Designing a nanobody against urease subunit gamma

The target is urease subunit gamma: MELNPTEKDKLLIFTAGLVAERRKARGLKLNYPEAVAFISAALLEGARDGMTVSELMHFGTTLLKREDVMDGVPEMIAEVQVEATFPDGSKLVTVHQPIV

The starting binder is a nanobody of 124 residues: QVQLVETGGGLVQPGGSLRLSCTASGFKFRRYGMNWVRQAPGKGLEWLSGIGSFFGTTSYADSVKGRFTISRDNAKNTLYLQMNSLQPDDTAVYFCARAEPYRGFGDLDDMDYWGQGTQVTVSS

In silico complex, binder last:
């Protein structure tokens, strides 16, 4: 069975998020793509875990602190948006200003 | 209400092993990073190990790396610490602590709920 493009994109996000988590666990500050991947992967996993859109929008703001990322990264990320699958269909989840 | 209850402490001889358990209730355990922290008599808190929520990534302080193993069983809402090759300076009260989601590692300021602790004494 082959994955379609959407399924491939979600696997890439998950894998990049896992790499970012491991780097964070080693004490490294995340760069811009690592921070975006970390937040995106957590949102997709939260949706799979049964979180609602409103729960995910709050959850997305709790994932990274300013000190977890390289200087300037919080200001580079005005929002993170993922398409997640819910029992009633696919929906966009947008997290505004996820790192304060 | 959030509760964390540690068990498995006790008296052990140098070189011995213990397995600590921390049973969680009142929250969705699998969504949170979990940590072990200890406090030796007259000393401050020392972070030992953490385990991430969804990805299960583990991290260890240098002082326990290779001797201690953190694990979790999300079906049982239980966190574990396997402690091997225990020495007298491992004598302490051992706490489990919950971190903010996905934070899980090494920063005591990220830990919002703590257990009561379990005493581990390593003495001949």
């Amino acid at each position: 069975m082959e994955l379609n493009p959407t399924e491939k994109d979600k696997l890439l996000i998950f894998t990049a998020g896992l790499v970012a988590e491991r780097r964070k666990a080693r004490g490294l500050k995340l760069n811009y793509p690592e921070a975006v991947a970390f937040i995106s992967a957590a949102l997709l996993e939260g949706a799979r875990d049964g979180m609602t859109v409103s729960e995910l929008m709050h959850f997305g703001t709790t994932l990274l602190k300013r000190e977890d990322v390289m200087d300037g990264v919080p200001e580079m990320i005005a929002e993170v948006q993922v398409e997640a699958t819910f029992p009633d269909g696919s929906k966009l989840v947008t997290v505004h200003q996820p790192i304060v | 209400q959030v509760q964390l209850v540690e068990t498995g402490g006790g008296l052990v001889q140098p070189g011995g092993s213990l397995r600590l358990s921390c049973t969680a209730s009142g929250f969705k355990f699998r969504r949170y990073g979990m940590n072990w922290v200890r406090q030796a008599p007259g000393k401050g808190l020392e972070w030992l190990s953490g385990i991430g929520s969804f990805f299960g990534t583990t991290s260890y302080a240098d002082s326990v790396k290779g001797r201690f193993t953190i694990s979790r069983d999300n079906a049982k809402n239980t966190l574990y610490l396997q402690m091997n090759s225990l020495q007298p300076d491992d004598t302490a009260v051992y706490f489990c602590a919950r971190a903010e989601p996905y934070r899980g590692f090494g920063d005591l300021d990220d830990m919002d709920y703590w257990g009561q602790g379990t005493q581990v004494t390593v003495s001949s």

Residues are numbered sequentially along each chain, with no antibody numbering scheme. Every structure and outcome here is computed, and none is measured.

The site is a largely helical surface bordered by a loop, target T62 to K65. In the starting model, the binder's CDR1 sends R30 and R31 into salt bridges with target D49. In CDR2, F54 lies against target E45, F55 covers target F14, G17, L18 and E21, and T57 and S59 hydrogen-bond to target E21 and the A25 backbone, respectively. In CDR3, Y102 sits among target F38, A42 and L63, while the binder's D107 and D110 pair with target K65.

All mutations are in the binder. Each variant is compared with the reference, the best design so far, beginning with the starting nanobody.

Q: What is the expected binding outcome of F105I, in CDR3?

A: Probably diminished binding. In the reference, the phenylalanine rests on target A25. With isoleucine the nanobody cannot be placed reliably, so there are no new contacts to explain the loss.

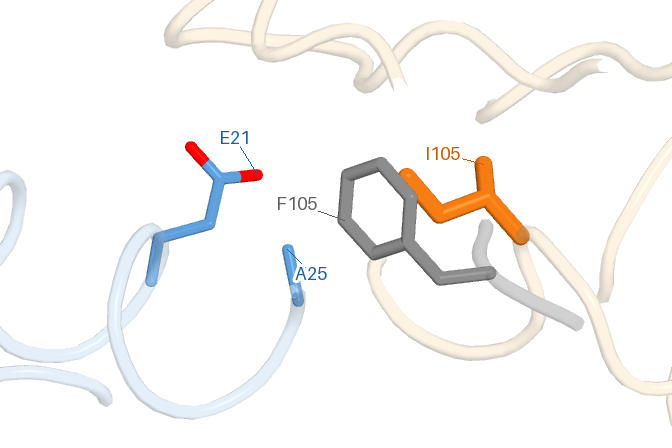
F105I beside target E21 and A25, with the old side chain in gray, the new one in orange and target residues in blue. Only one of the repeated predictions is pictured each time, with dashes for its possible hydrogen bonds; the description keeps to bonds found in a majority of the models.

Q: Does the G52R variant, altered in CDR2, retain, exceed or fall short of the reference's binding?

A: It is predicted to fall short. The glycine only grazes target E21. An arginine could in principle pair with that acid, but the model settles on no trustworthy arrangement, leaving the cause open.

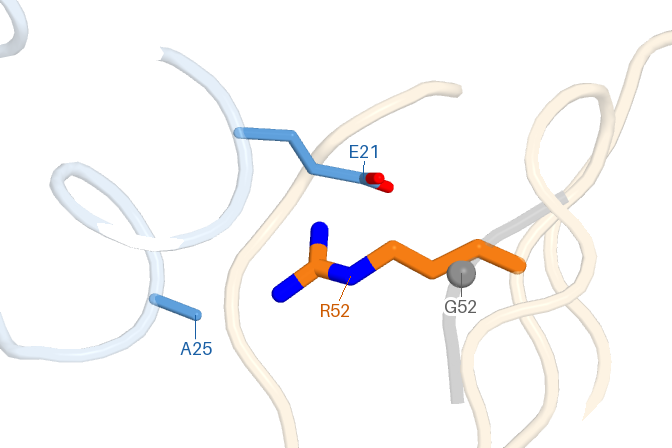
G52R with target E21 and A25.

Q: Would F105V be a gain or a loss for binding?

A: A predicted loss. Valine replaces the ring lying on target A25, and the binder's placement again becomes uncertain. Valine and isoleucine are both smaller than phenylalanine and branch near the backbone, which may suit the starting CDR3 poorly.

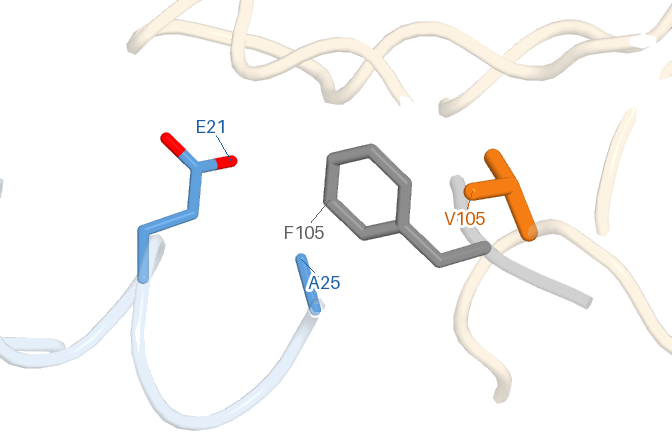
F105V with target E21 and A25.

Q: Do P101Y and R103G, made together in CDR3, reduce the binder's affinity?

A: No, predicted affinity increases, and this variant becomes the reference. Where the proline touches target F59, the tyrosine lies along target T62, L64 and K65. The old arginine hydrogen-bonds to the target's T62 backbone but brings a positive charge close to that of K65. Glycine removes the charge and only brushes the surface.

Elsewhere, binder Y102 gains a main-chain hydrogen bond with target T62, binder F55 reaches target F38, and binder D110 settles against target K65. Better coverage of the loop and less repulsion are both plausible causes, and neither mutation can take sole credit.

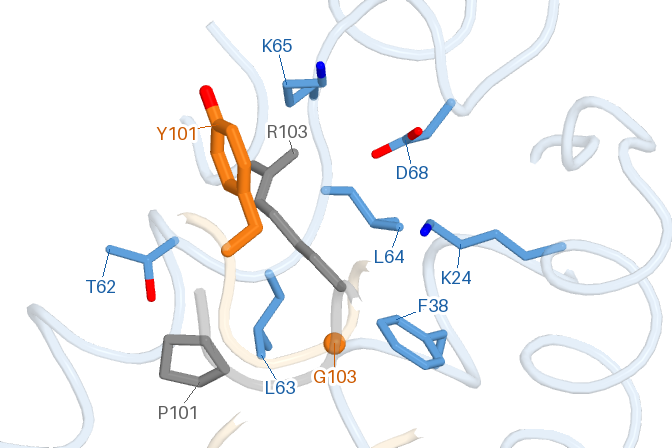
P101Y and R103G with target K24, F38, T62 to K65, and D68.

Q: Does G104R, in CDR3, favour or disfavour binding?

A: It disfavours binding in the model. The glycine skims target K24, whereas the arginine leans on target E67. Binder Y101 loses target K65, binder F55 loses target F38, and binder Y102 gives up its main-chain bond to target T62. The added side chain may be unseating the rest of CDR3.

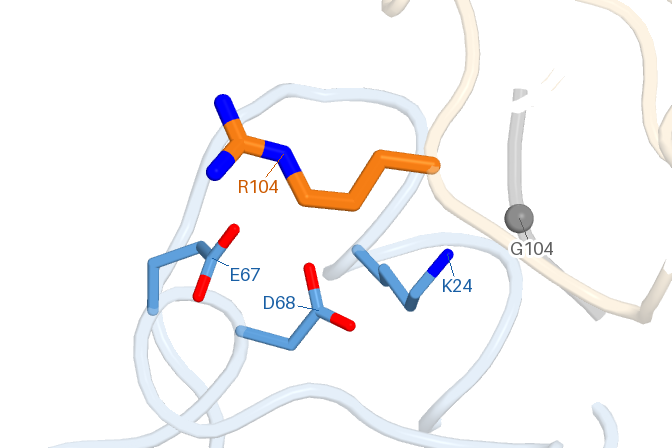
G104R with target K24, E67 and D68.

Q: What should we expect of binding after Y101G?

A: Probably diminished binding. The tyrosine spans target T62, L64 and K65, while glycine hardly reaches T62, and binder F55 also leaves target F38. Since this mutation stands alone, it suggests that the tyrosine's coverage of the target loop is useful in itself.

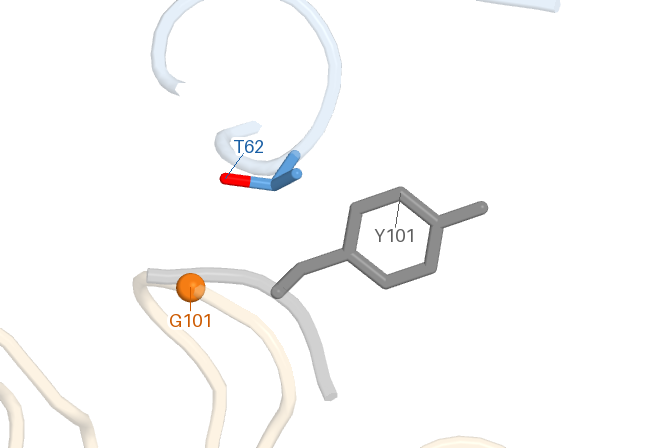
Y101G near target T62, with the old binder laid onto the new pose.

Q: Does R31K, in CDR1, match, exceed or fall short of the reference's binding?

A: It falls short in the prediction. Lysine keeps the charge and the contact with target M51 but loses the salt bridge to target D49, and binder F55 slips off target F38. Gains elsewhere, including a salt bridge from binder K28 to target E55, do not compensate. Arginine's longer reach and broader charged tip may fit this acidic edge better.

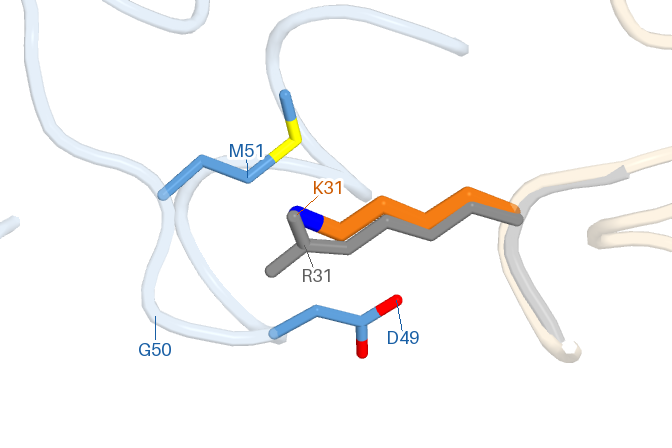
R31K with target D49, G50 and M51.

Q: With Y101 and G103 now in the binder, would G52R be a gain or a loss?

A: A loss in computed binding. Unlike glycine, the arginine forms a salt bridge with target E21, but it also approaches the positive target K24. Binder F54 trades target F59 for A41 and A42, and binder F105 leaves target A25. Repulsion and displaced neighbours probably cost more than the salt bridge returns.

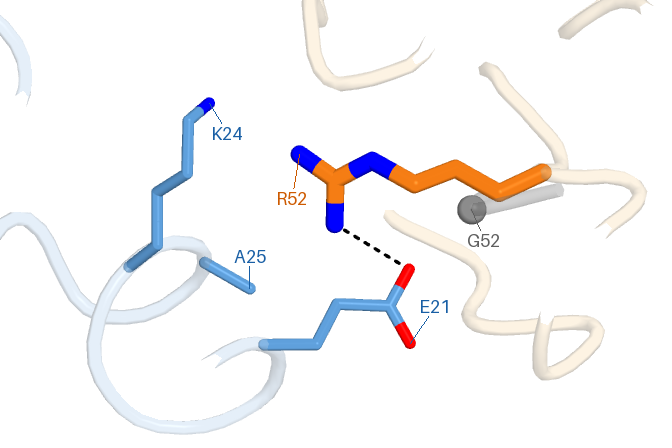
G52R with target E21, K24 and A25.

Q: Does F54L, in CDR2, reduce affinity for the target?

A: Yes, modelled affinity decreases. The phenylalanine spreads across target E45, G46, D49 and F59. Leucine keeps only E45 of these and turns toward target F38 and A42. Binder F55 gains a backbone hydrogen bond to target E21 but loses target F38. A broad ring seems to cover this helix face better than a compact aliphatic group.

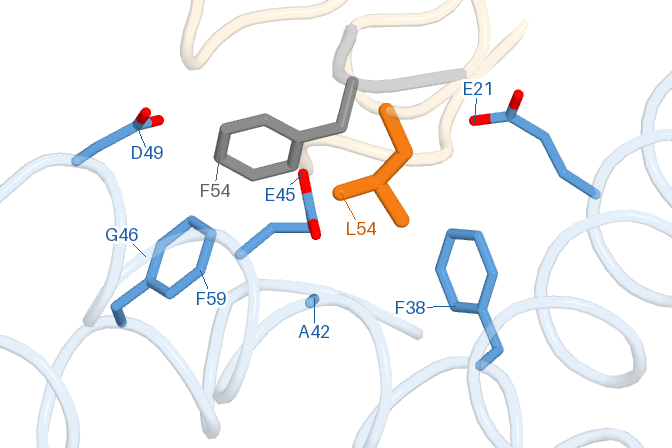
F54L with target F38, A42, E45, G46, D49 and F59.

Q: Does combining Y101G with F105I favour or disfavour binding?

A: It strongly disfavours predicted binding. The mutations remove the ring lying on target T62, L64 and K65 and the ring on target A25. No dependable complex emerges, so contacts cannot divide the loss between them.

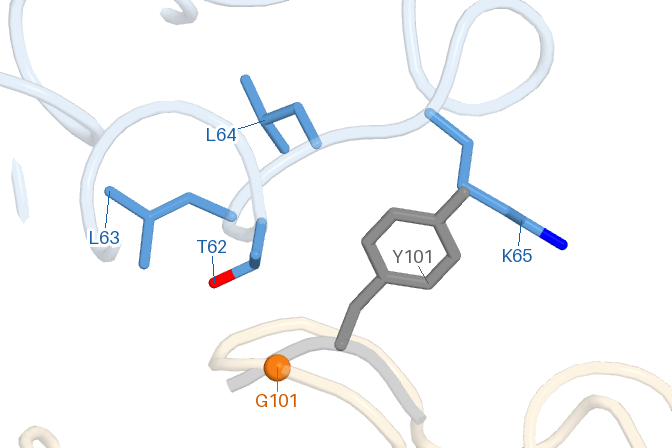
Y101G near target T62, L63, L64 and K65, with the variant laid onto the earlier design's pose.

Q: What is the expected binding outcome of G52M?

A: Probably improved binding, and M52 joins Y101 and G103 in the reference. Where glycine scarcely meets target E21, methionine lies against it and extends to target F38, which binder F55 releases. Binder E100 gains a salt bridge to target K65 as binder D110 eases away from that lysine. Methionine is flexible like arginine but uncharged, so it plausibly fills the space without repelling target K24.

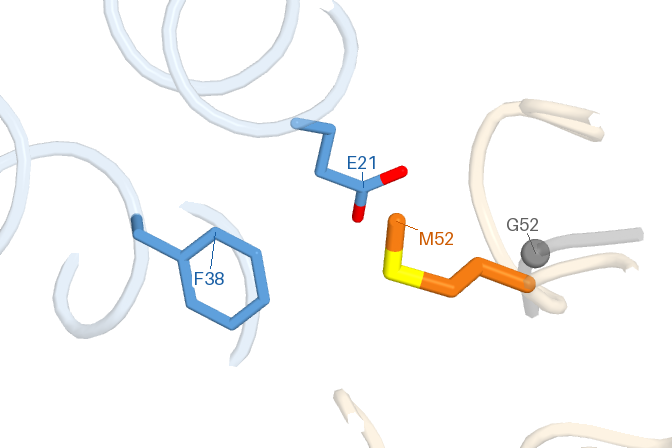
G52M with target E21 and F38.

Q: Does the G103W variant retain, exceed or fall short of the reference's binding?

A: It is predicted to fall far short. In the current reference, the glycine's backbone hydrogen-bonds to target K24 and to the main chain of target L63. Tryptophan contacts target E21, K24, A25, F38 and L64 and bonds to the L63 backbone, but the bond to K24 disappears.

CDR2 is affected too. Although its F55 gains contacts, its M52 loses target F38, its T57 loses target R22, and its S59 loses the bond to target A25. The bulky ring seems to win its place by displacing better interactions.

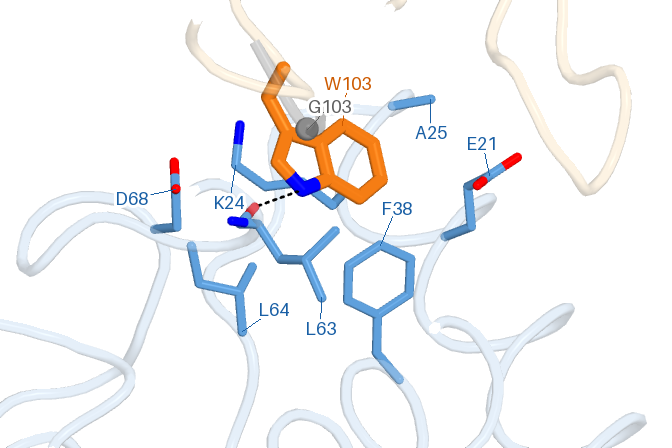
G103W with target E21, K24, A25, F38, L63 and L64.

Q: In a binder carrying M52, Y101 and G103, would F105I be a gain or a loss?

A: A predicted gain, and I105 is carried into the reference. Isoleucine rests on target A25 just as phenylalanine does. Binder F54 picks up target G46, and binder Y101 lets go of target T62. These small shifts do not explain the improvement. The same mutation fares worse in the starting design, so its effect appears to depend on the surrounding residues.

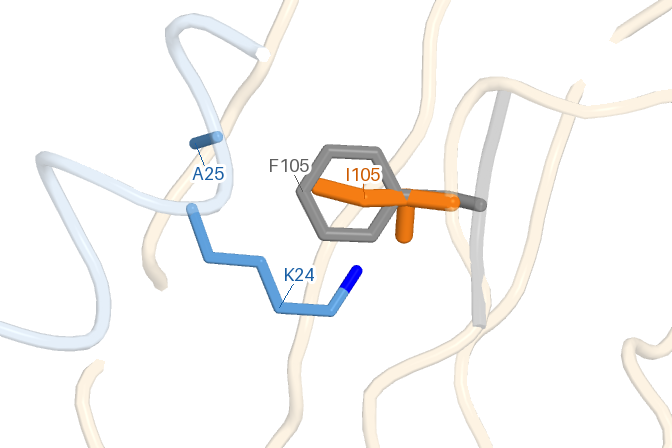
F105I with target K24 and A25.

Q: Do R31H and Y102Q together reduce the binder's affinity?

A: Yes, predicted affinity drops sharply. In this reference the arginine's salt bridge is with target E55. Histidine loses it, though it stays on target M51 and F59 and hydrogen-bonds to D49. Glutamine keeps the tyrosine's contact with target F59 and its main-chain bond to T62, but gives up the hydrogen bond to target E21 and the packing against E21, F38 and L63. Removing so central a ring is a likely cost, but it cannot be separated from the CDR1 mutation.

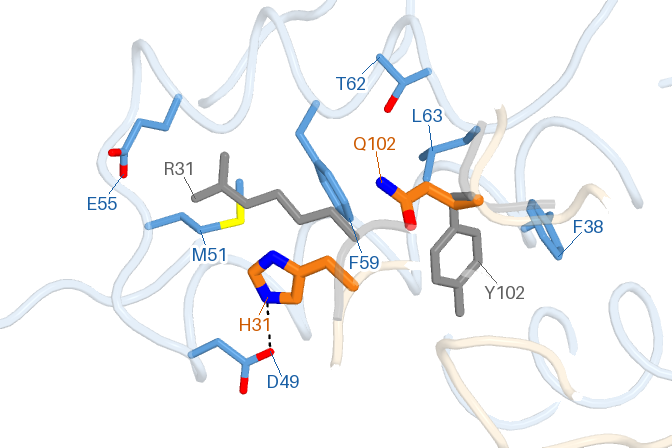
R31H and Y102Q with target F38, D49, M51, E55, F59, T62 and L63.

Q: Does the CDR2 pair M52W and T57H favour or disfavour binding?

A: It heavily disfavours binding in the model. Tryptophan lies on target E21, K24 and A25 and misses F38, which methionine reaches. Histidine preserves threonine's hydrogen bond to target E21 and its contact with R22, and adds L18. Meanwhile binder R31, F54 and F55 lose target F59, G46 and E45, respectively. The extra bulk may shift the binder, with either mutation or both responsible.

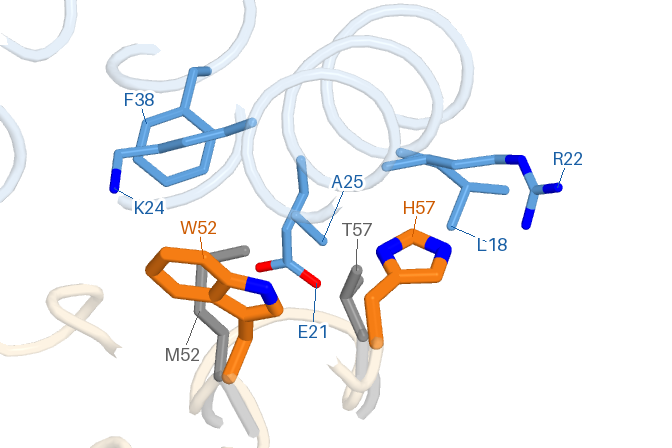
M52W and T57H with target L18, E21, R22, K24, A25 and F38.

Q: What binding outcome do we expect from M52G?

A: Probably much diminished binding. Methionine's contacts with target E21 and F38 shrink to a faint touch on E21. Binder R31 loses target F59, binder F55 loses target E45, and binder S59 loses its bond to target A25. This single reversal suggests that methionine both fills a gap and steadies the interface around it.

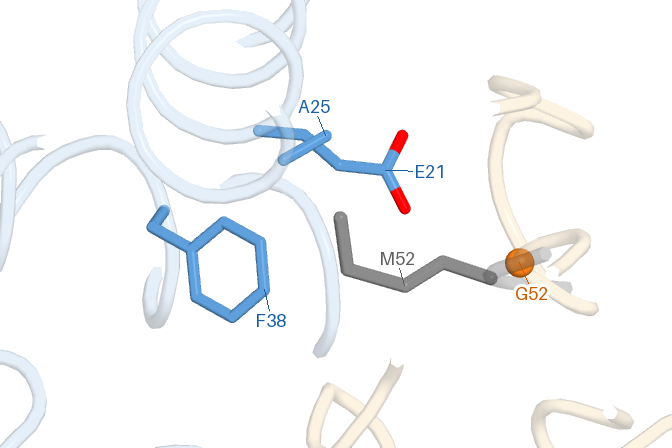
M52G with target E21, A25 and F38.

Q: Does the variant with M52Y and Y102F retain, exceed or fall short of the reference's binding?

A: Its computed binding falls far short. Tyrosine at binder position 52 stays on target E21 but exchanges F38 for K24 and A25, as tryptophan does. Phenylalanine at 102 has no hydroxyl to bond with target E21. It leaves target F59, reaches K24 and L64, and moves its main-chain bond from T62 to L63. Binder R31 also loses its salt bridge to target E55. The hydroxyl may help position CDR3, though this pair does not isolate its role.

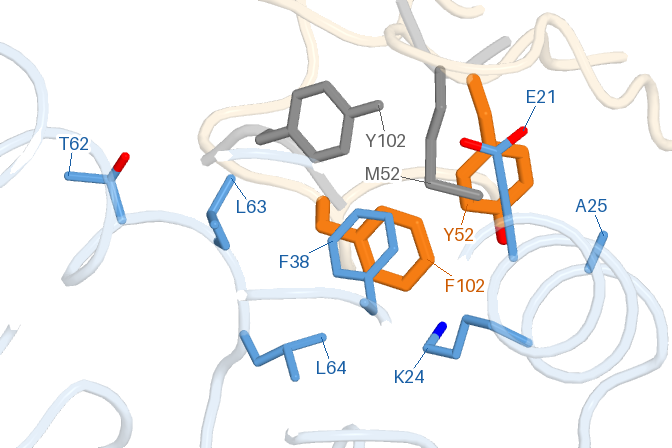
M52Y and Y102F with target E21, K24, A25, F38, T62, L63 and L64.

Q: Would T57Y be a gain or a loss for binding?

A: A large predicted loss. Threonine fits against target E21 and R22 and hydrogen-bonds to E21. The tyrosine variant yields no reliable placement, so crowding against this helix is only a guess at the cause.

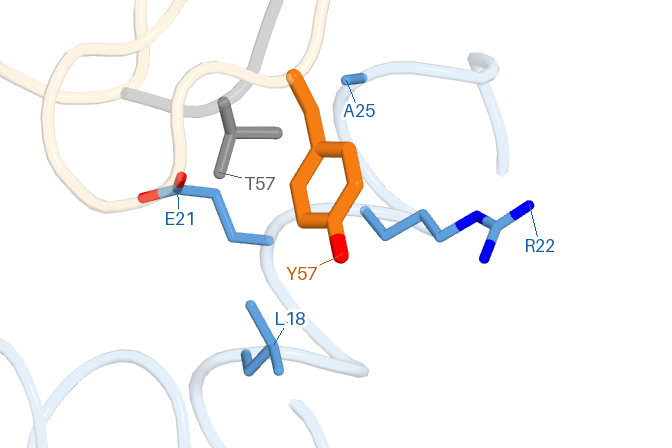
T57Y with target L18, E21, R22 and A25.

The best design overall carries G52M, P101Y, R103G and F105I: QVQLVETGGGLVQPGGSLRLSCTASGFKFRRYGMNWVRQAPGKGLEWLSGIMSFFGTTSYADSVKGRFTISRDNAKNTLYLQMNSLQPDDTAVYFCARAEYYGGIGDLDDMDYWGQGTQVTVSS

It is predicted to bind far better than the starting nanobody, and its interface is modelled with confidence.

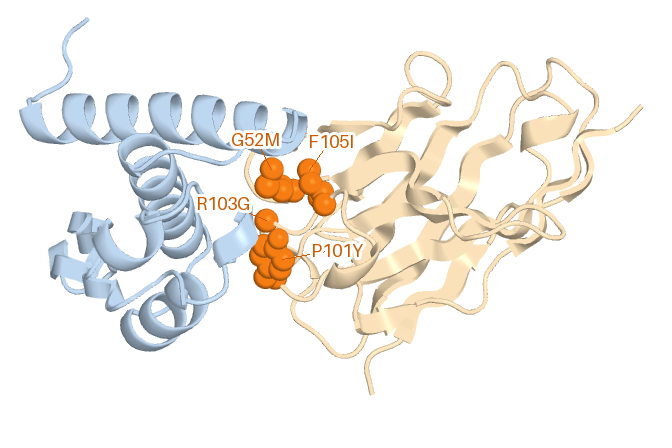
The whole final complex, with the target in pale blue, the binder in pale orange and the side chains that differ from the start as orange spheres.

So what does this target want? At the centre, around target E21 and F38, the predictions favour a flexible, uncharged methionine at binder position 52 and a tyrosine at 102, both of which touch the acid and the ring. Along the target loop, they favour a tyrosine at binder position 101, which in the final model covers target L63 to K65 and hydrogen-bonds to D68. A glycine at binder position 103 appears to let the main chains pair, while binder E100 and D110 meet the charge of target K65.

Around that core, the favoured binder keeps arginines at 30 and 31 for target D49 and E55, phenylalanines at 54 and 55 across the helices, and small hydroxyl side chains at 57 and 59 for target E21 and the A25 backbone. Binder position 105 supplies a hydrophobic contact with target A25, with isoleucine preferred only in the design that already has M52, Y101 and G103.

The predictions argue against arginine at binder positions 52 and 104, glycine at 52 and 101, lysine at 31, leucine at 54, and bulky rings at 57 and 103. Rings at 52 and replacements for Y102 also look unfavourable, though that evidence comes only from paired mutations. Throughout, a new contact has to be weighed against the ones it displaces.